The target is limonene-1,2-epoxide hydrolase from Sphingomonadales.

Target sequence: MTPIETIEAFIAAWGEYDLEKIYSFMADDIEWTDIPLSTVRGIDQVRAKIAMFPGVEACGFETHHIAANGNVVLTERTDWFEMKGKRRTIRVMGTFELDEEGKIAKWRDYLDSAEFQREFGDLAGG

Starting minibinder sequence: SKYRFTDEQIEEILSIVREMFGDPELEDAVLALIEVMAQYAPYYGFSLPAQVKLIYNYIVQYNKEKGREVSSEEKREELRRKLEAVAR

The predicted pose of the binder on its target:
Amino acid sequence: MTPIETIEAFIAAWGEYDLEKIYSFMADDIEWTDIPLSTVRGIDQVRAKIAMFPGVEACGFETHHIAANGNVVLTERTDWFEMKGKRRTIRVMGTFELDEEGKIAKWRDYLDSAEFQREFGDLAGG
Amino acid sequence: SKYRFTDEQIEEILSIVREMFGDPELEDAVLALIEVMAQYAPYYGFSLPAQVKLIYNYIVQYNKEKGREVSSEEKREELRRKLEAVAR
């Protein structure tokens, strides 16, 4: 598979919310960053990050643009999640770096933290 | 901080996991969850009681995914009660 095809398949796995399939695209030592919110390393922390947002009823990464430079894939997306009967969205620019086995070794999403708080902040139970 | 467990509270949570499940991998996973929750706190407003509820649900789901049930309502309630006491 090309790098673009790999990331398109990864995005499709998110659209199914198939967690084991999602993990199967990731390197064991993956670094996943939401700028400026968090960085998680390794599958245990990836599971923990996903657990922060329980009760996903449906989701999808609407990809507006995708391009590759070698093993690096760049995306412009609107990610959406249906949670507690409400669709929440976050616009991101994402960077994916694939390793030599074709696994995602680094994933960085650049986003607006004020937008994140507005869309997702009520879920914290605060 | 009202959004971060103290080191004593973290060890208490991990001790509960160790005592009830005897699973070092689960203990590591719970620690990872606590660390990730702490990163989000400035942006998400995540209270300690809400974090306890997440930890409880995570442990139950983790054991389900490993093919191990937290099989009785009694054991689930014991877990809930012990975890809630940490945040009091």
């Amino acid at each position: 598979m090309t790098p673009i095809e790999t990331i398109e398949a990864f995005i499709a796995a998110w659209g199914e919310y198939d967690l084991e399939k999602i993990y199967s695209f990731m390197a064991d030592d993956i670094e996943w960053t939401d700028i400026p919110l968090s960085t998680v390393r390794g599958i245990d922390q990836v599971r923990a990050k996903i657990a922060m947002f329980p009760g996903v009823e449906a989701c999808g990464f609407e990809t507006h643009h995708i391009a590759a430079n070698g093993n690096v894939v760049l995306t412009e997306r609107t990610d959406w999640f249906e949670m507690k009967g409400k669709r929440r969205t976050i616009r991101v620019m994402g960077t994916f770096e694939l390793d030599e086995e074709g696994k995602i070794a680094k994933w960085r999403d650049y986003l607006d933290s004020a937008e994140f708080q507005r869309e997702f902040g009520d879920l914290a139970g605060g | 901080s009202k959004y971060r467990f103290t080191d004593e509270q973290i060890e208490e949570i991990l001790s509960i996991v160790r005592e009830m499940f005897g699973d070092p991998e689960l203990e590591d996973a719970v620690l990872a969850l606590i660390e990730v929750m702490a990163q989000y706190a400035p942006y998400y407003g995540f209270s300690l009681p809400a974090q306890v509820k997440l930890i409880y649900n995570y442990i139950v789901q983790y054991n389900k995914e490993k093919g191990r049930e937290v099989s009785s309502e009694e054991k689930r309630e014991e877990l809930r009660r012990k975890l809630e006491a940490v945040a009091r």

All structures and outcomes here are predicted by computation, not measured.

What happens when binder Asp28, in helix 2, is changed to Arg?

The design ranks higher than the start and becomes the working design. Asp28 has no lasting contact with the target, whereas Arg forms a salt bridge with target Asp44. A long, positive side chain probably suits this acidic neighbor better than a short, negative one.

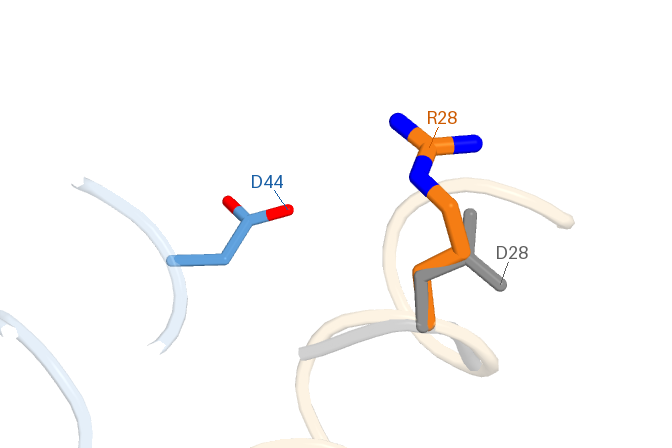
Asp28 to Arg beside target Asp44, with the old side chain gray, the new one orange and target residues blue. The close-ups each come from a single predicted structure, whose polar contacts are dashed; only those that persist from model to model count as bonds in the text.

How does Val36 to Asn, further along helix 2, fare?

It scores far below the working design and is dropped. Val36 nestles among target Val40, Gln45, Ala48, Lys49 and Met52. With Asn, the binder cannot be placed reliably, so a cost for burying a polar amide here is only an inference.

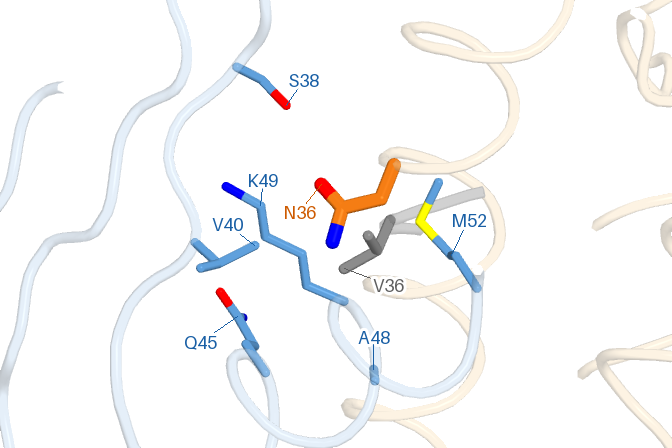
Val36 to Asn, with target Val40, Gln45, Ala48, Lys49 and Met52.

What about Ile16 to Val, in the binder's first helix?

The design ranks about level, and Ile16 stays. Neither residue keeps in touch with the target, which may be why removing a methyl group matters little.

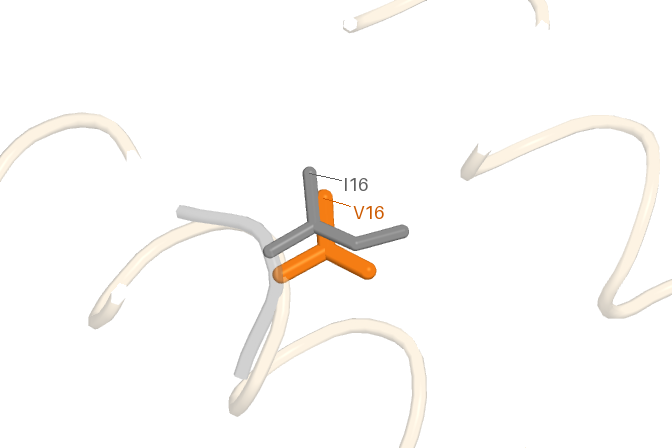
Ile16 to Val, with no target residue near enough to draw.

What does Val36 to Tyr do in helix 2?

It ranks far lower, so Val36 is kept. No dependable binding arrangement emerges. The large ring plausibly does not fit the space that valine fills between target Val40, Ala48 and Lys49.

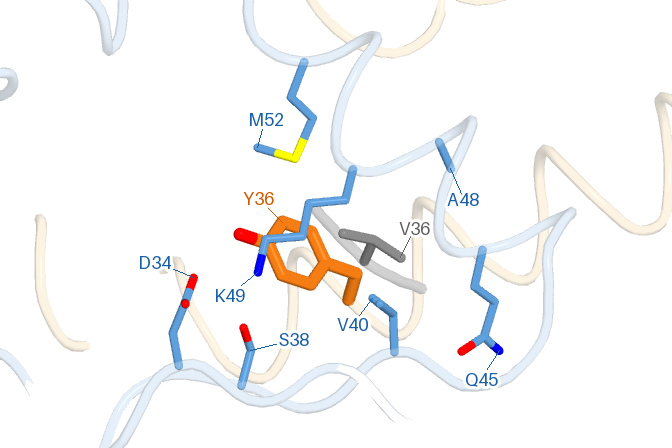
Val36 to Tyr, with target residues including Val40, Ala48 and Lys49.

How does Tyr44 to Leu, in the loop after helix 2, compare?

This replacement scores above the working design and is carried forward. Tyr lies against target Phe53, Phe116, Phe120, Gly121, Leu123 and Ala124, while Leu keeps just the phenylalanines. The salt bridge from binder Arg28 also disappears. Leu may sit more comfortably in this hydrophobic patch, though the contacts alone do not explain the gain.

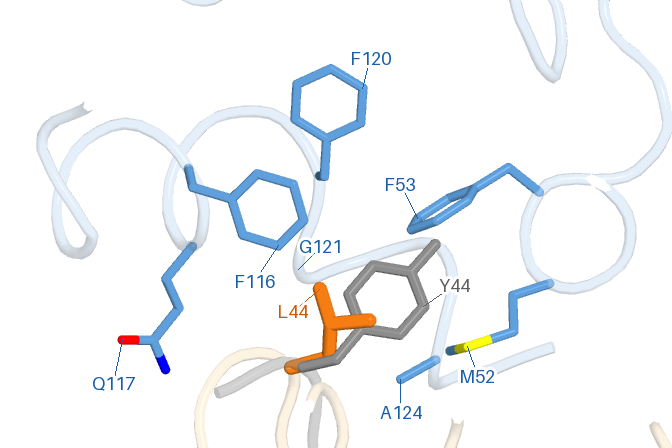
Tyr44 to Leu, with target residues including Phe53, Phe116 and Phe120.

What follows from Ala32 to Gly, in helix 2?

The design ranks far lower and is set aside. Ala32 rests against target Asp44 and Gln45, but Gly only grazes target Ala48. Binder Glu35 loses its hydrogen bond to target Gln45, and binder Val36 loses contact with target Gln45 and Ala48. Glycine probably both removes useful packing and loosens the helix.

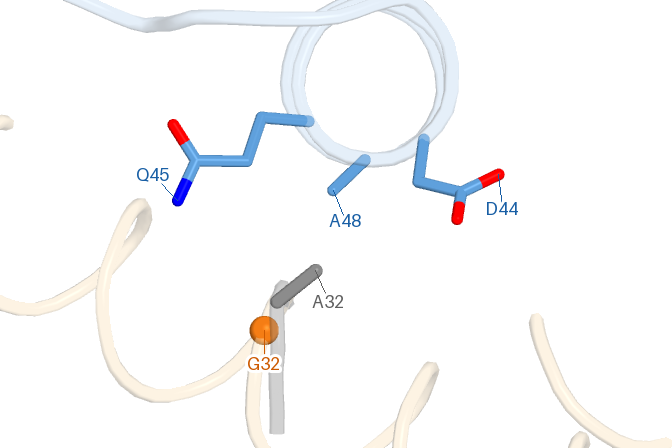
Ala32 to Gly, with target Asp44, Gln45 and Ala48.

And Ala32 to Leu?

It scores below the working design, so Ala32 remains. Despite its size, Leu only brushes target Asp44, Gln45 and Ala48, and binder Glu35 again loses its hydrogen bond. Taken with the glycine result, this suggests a spot suited to a small side chain.

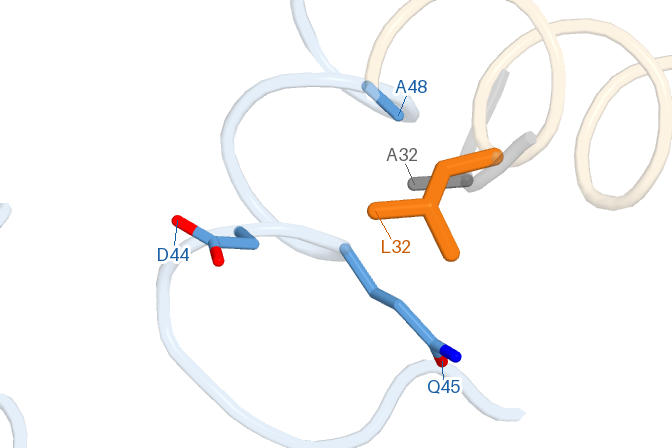
Ala32 to Leu, with target Asp44, Gln45 and Ala48.

Where does Tyr40 to Asn, in helix 2, leave the design?

It ranks far lower, and Tyr40 is retained. The tyrosine hydrogen-bonds to target Asp34, Ser38 and Lys49 while pressing against target Leu37, Met52, Phe53 and Phe116. Asn keeps only the Ser38 bond and the Met52 contact. It appears too short to serve both the polar and the nonpolar parts of this site.

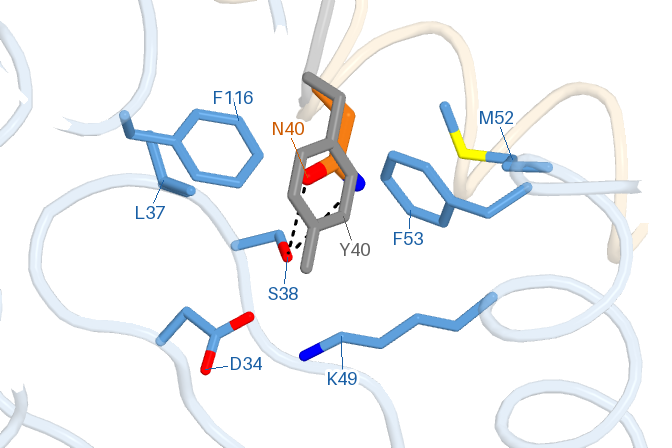
Tyr40 to Asn, with target Asp34, Leu37, Ser38, Lys49, Met52, Phe53 and Phe116.

What if helix 2 takes Arg28 to Ile, Ala32 to Ser, Leu33 to Met and Val36 to Asn together?

The combination scores below the working design and is not kept. Ile28 skims target Gln45, Ser32 hydrogen-bonds to it, and Met33 extends beyond target Ala48 to Ala51 and Met52. Asn36 bonds to target Ser38 but gives up most of valine's packing, and binder Glu35 and Gln39 lose their hydrogen bonds. Asn36 is a suspect, yet the drop is smaller than with Asn36 alone, so its surroundings seem to matter.

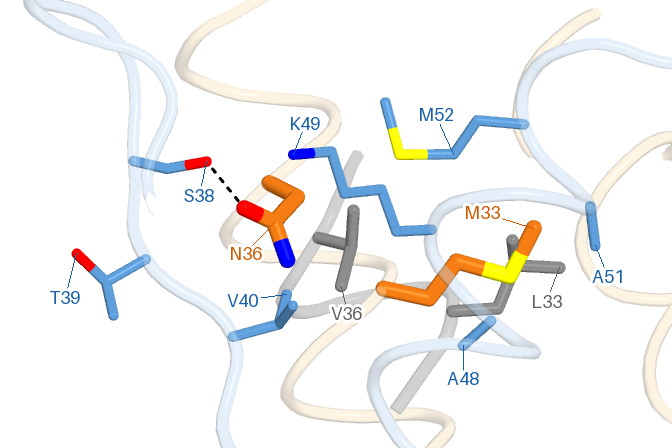
Val36 to Asn and Leu33 to Met, with target residues including Ser38, Ala48, Ala51 and Met52.

How do Ala32 to Trp, Val36 to Leu and Gln39 to Trp in helix 2 fare alongside Leu44 to Gln in the loop?

They rank far lower and are all discarded. The old helix residues meet the target around Ser38, Val40 and Gln45, and Leu44 meets its phenylalanines, but the new design has no trustworthy placement. Crowding along the helix and polarity in the loop are both possible causes.

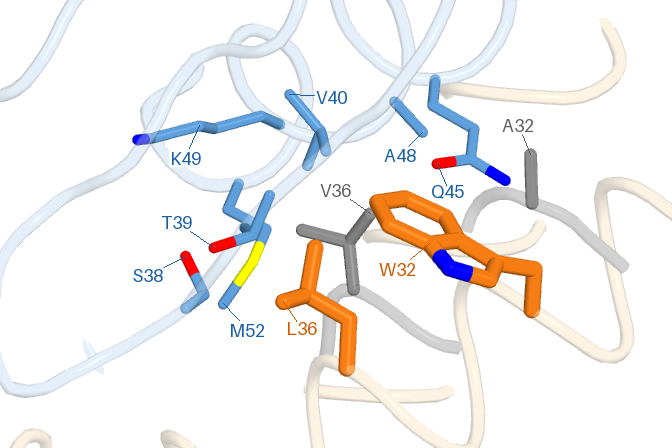
Val36 to Leu and Ala32 to Trp, with target residues including Val40, Gln45 and Ala48.

What is the effect of Gln39 to Tyr, in helix 2?

The design ranks lower, and Gln39 stays. Both residues touch target Ser38, but only Gln hydrogen-bonds to the backbone of target Thr39. Binder Tyr40 also loses packing against target Ser38 and Phe53, so the added ring may disturb its neighbor.

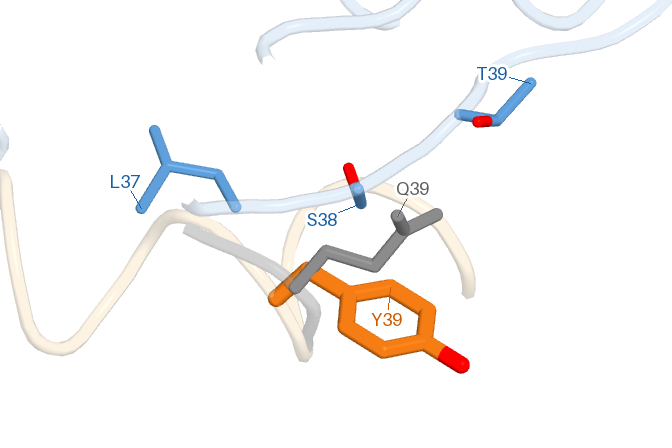
Gln39 to Tyr, with target Leu37, Ser38 and Thr39.

What does Gly45 to Pro do in the binder's loop?

It scores above the working design and is adopted. Either residue makes only glancing contact with target Ala124. Nearby, binder Leu44 gains target Gly121 and binder Phe46 gains target Leu123, although binder Tyr40 loses its bond to target Lys49 and binder Leu54 leaves target Met52. Proline may help by stiffening the loop in a useful shape.

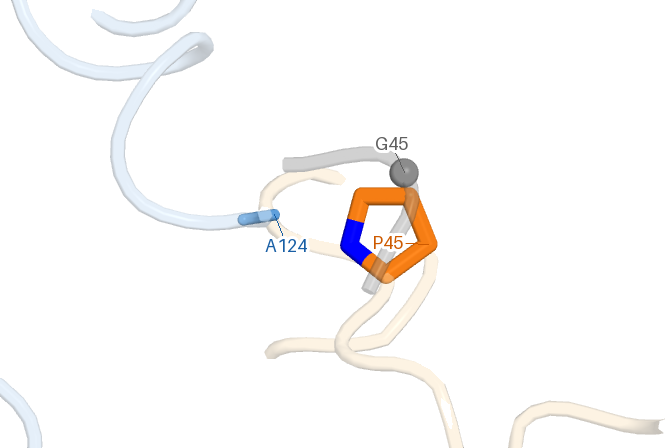
Gly45 to Pro, with target Ala124.

With Pro45 in place, how does Leu44 to Tyr compare?

It ranks lower, so Leu44 is kept. Tyr adds target Phe120 and Leu123 to its contacts, but binder Tyr40 loses its bond to target Asp34, and binder Tyr43 and Phe46 lose some packing. The larger ring seems to gain contact at its neighbors' expense.

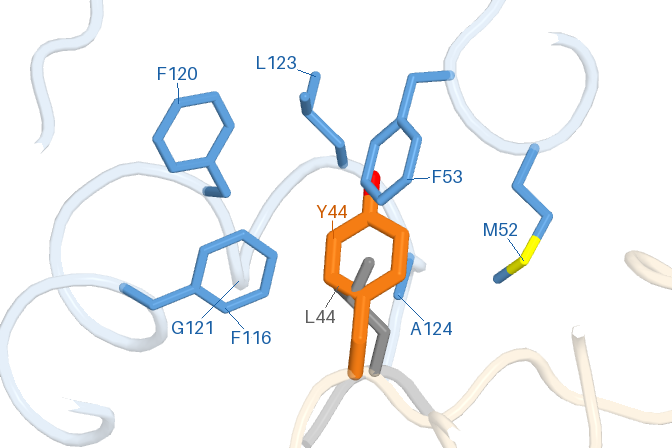
Leu44 to Tyr, with target residues including Phe53, Phe116, Phe120 and Leu123.

What comes of combining Arg28 to Pro in helix 2, Tyr43 to Phe and Leu44 to Glu in the loop, and Glu65 to Asp in helix 3?

The result scores far below the working design and is dropped. Phe43 keeps target Pro36, Leu37 and Ser113 but loses Phe116, while Glu44 leaves the hydrophobic patch and merely grazes target Gln117. Pro28 and Asp65 lose faint contacts with target Asp44 and Arg47, respectively. A charge at a nonpolar site and a proline in a helix are plausible costs, but neither is isolated.

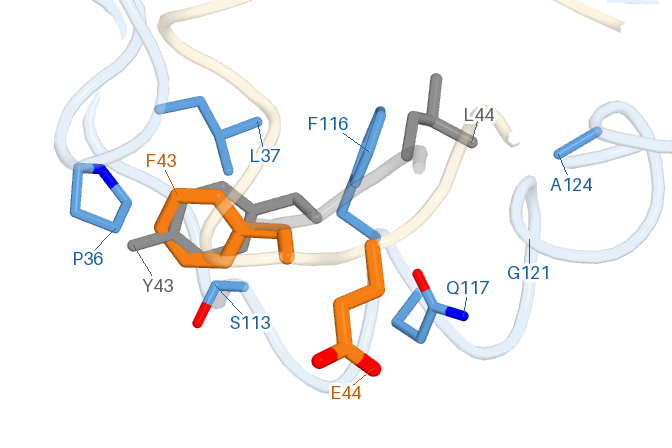
Tyr43 to Phe and Leu44 to Glu, with target residues including Pro36, Leu37, Phe116 and Gln117.

How about Met37 to Val in helix 2, Pro45 to Gly in the loop, Tyr58 to Arg in helix 3 and Lys82 to Met in helix 4?

This set ranks lower and is not carried forward. Val37 still meets target Met52, and binder position 82 remains out of contact. Arg58 trades tyrosine's packing against target Ala51 for light touches there and on target Arg47. Undoing the helpful Pro45 probably contributes, though the shares cannot be separated.

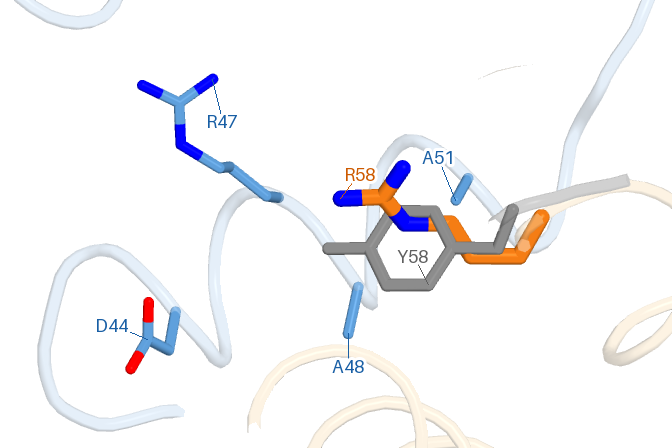
Tyr58 to Arg, with target Asp44, Arg47, Ala48 and Ala51.

Where does Phe46 to Leu, in the loop, rank?

It ranks about the same, leaving the working design unchanged. Leu keeps target Ala124 but loses Met52 and Leu123. Binder Leu44 picks up target Leu123 while releasing Phe116, so the loop may compensate by redistributing its contacts.

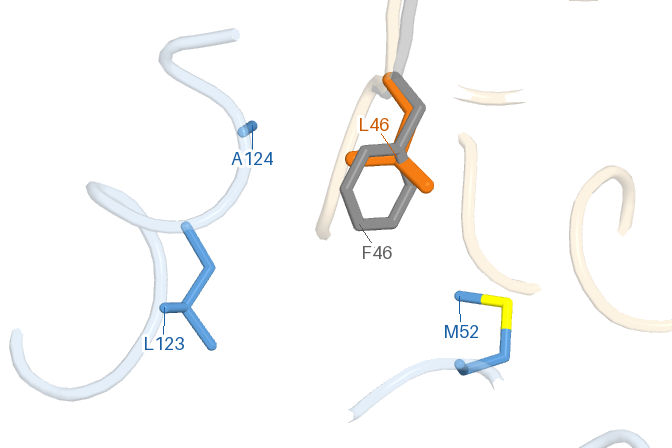
Phe46 to Leu, with target Met52, Leu123 and Ala124.

What happens with Ala29 to Arg, Glu35 to Thr and Gln39 to Leu in helix 2, plus Phe46 to Tyr in the loop?

The design scores above the working design and takes its place. Tyr46 keeps phenylalanine's packing and adds a hydrogen bond to the backbone of target Met52. Arg29 newly leans on target Arg47 despite their like charges, while Thr35 and Leu39 give up hydrogen bonds to target Gln45 and Thr39. Binder Tyr40 regains its bond to target Lys49, and binder Tyr43 bonds to the backbone of target Leu37. With gains and losses mixed, no single replacement can take the credit.

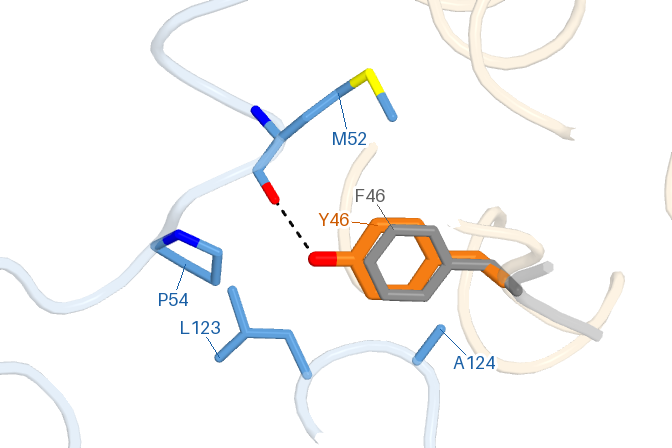
Phe46 to Tyr, with target Met52, Pro54, Leu123 and Ala124.

What does Tyr46 to Val do at that loop position?

It ranks lower, and Tyr46 stays. Val only brushes target Ala124, losing the backbone bond and the packing against target Met52 and Leu123. Binder Leu44 also loses target Met52. Since Leu was tolerated in place of Phe, valine's shorter, branched shape may be the difficulty.

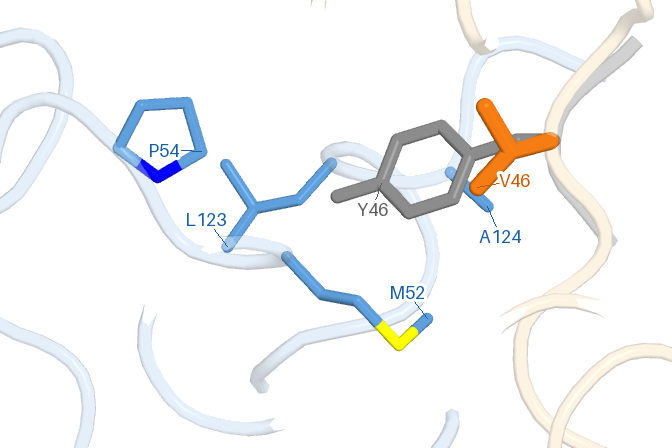
Tyr46 to Val, with target Met52, Pro54, Leu123 and Ala124.

The best design overall ranks far higher than the start. It carries Asp28 to Arg, Ala29 to Arg, Glu35 to Thr, Gln39 to Leu, Tyr44 to Leu, Gly45 to Pro and Phe46 to Tyr, and its interface is predicted with confidence.

Final sequence: SKYRFTDEQIEEILSIVREMFGDPELERRVLALITVMALYAPYLPYSLPAQVKLIYNYIVQYNKEKGREVSSEEKREELRRKLEAVAR

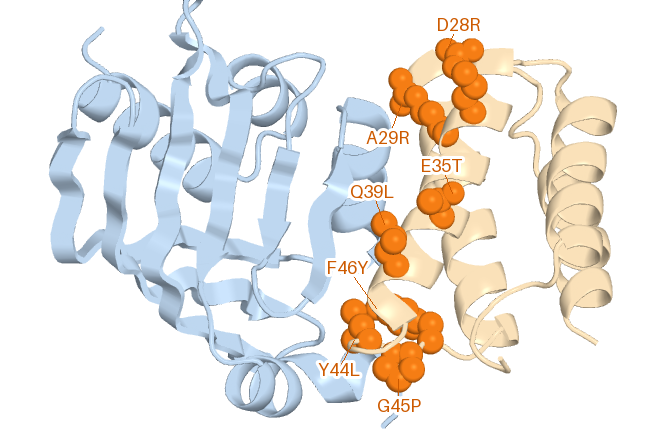
The final complex, with the target pale blue, the binder pale orange and side chains that differ from the start as orange spheres.

So what does this target want from a binder?

The predictions favor a closely fitted helix followed by a largely hydrophobic loop. On the helix, they favor a small Ala32 against target Asp44, a compact, nonpolar Val36 among target Val40, Ala48 and Lys49, and Tyr40, which combines ring packing with hydrogen bonds to target Asp34 and Lys49. Arg is preferred to Asp at binder position 28, although its salt bridge does not persist.

In the loop, they favor Leu44 near target Phe53, a rigid Pro45, and a sizeable side chain at position 46, where Tyr reaches target Met52, Leu123 and Ala124. Binder Tyr43 covers target Pro36 and Leu37, though it is never varied alone.

The predictions argue against Gly or Leu at binder position 32, Asn or Tyr at 36, Tyr at 39 or 44, Asn at 40 and Val at 46. Polar residues at 44 also look unfavorable, but that evidence comes only from combined replacements.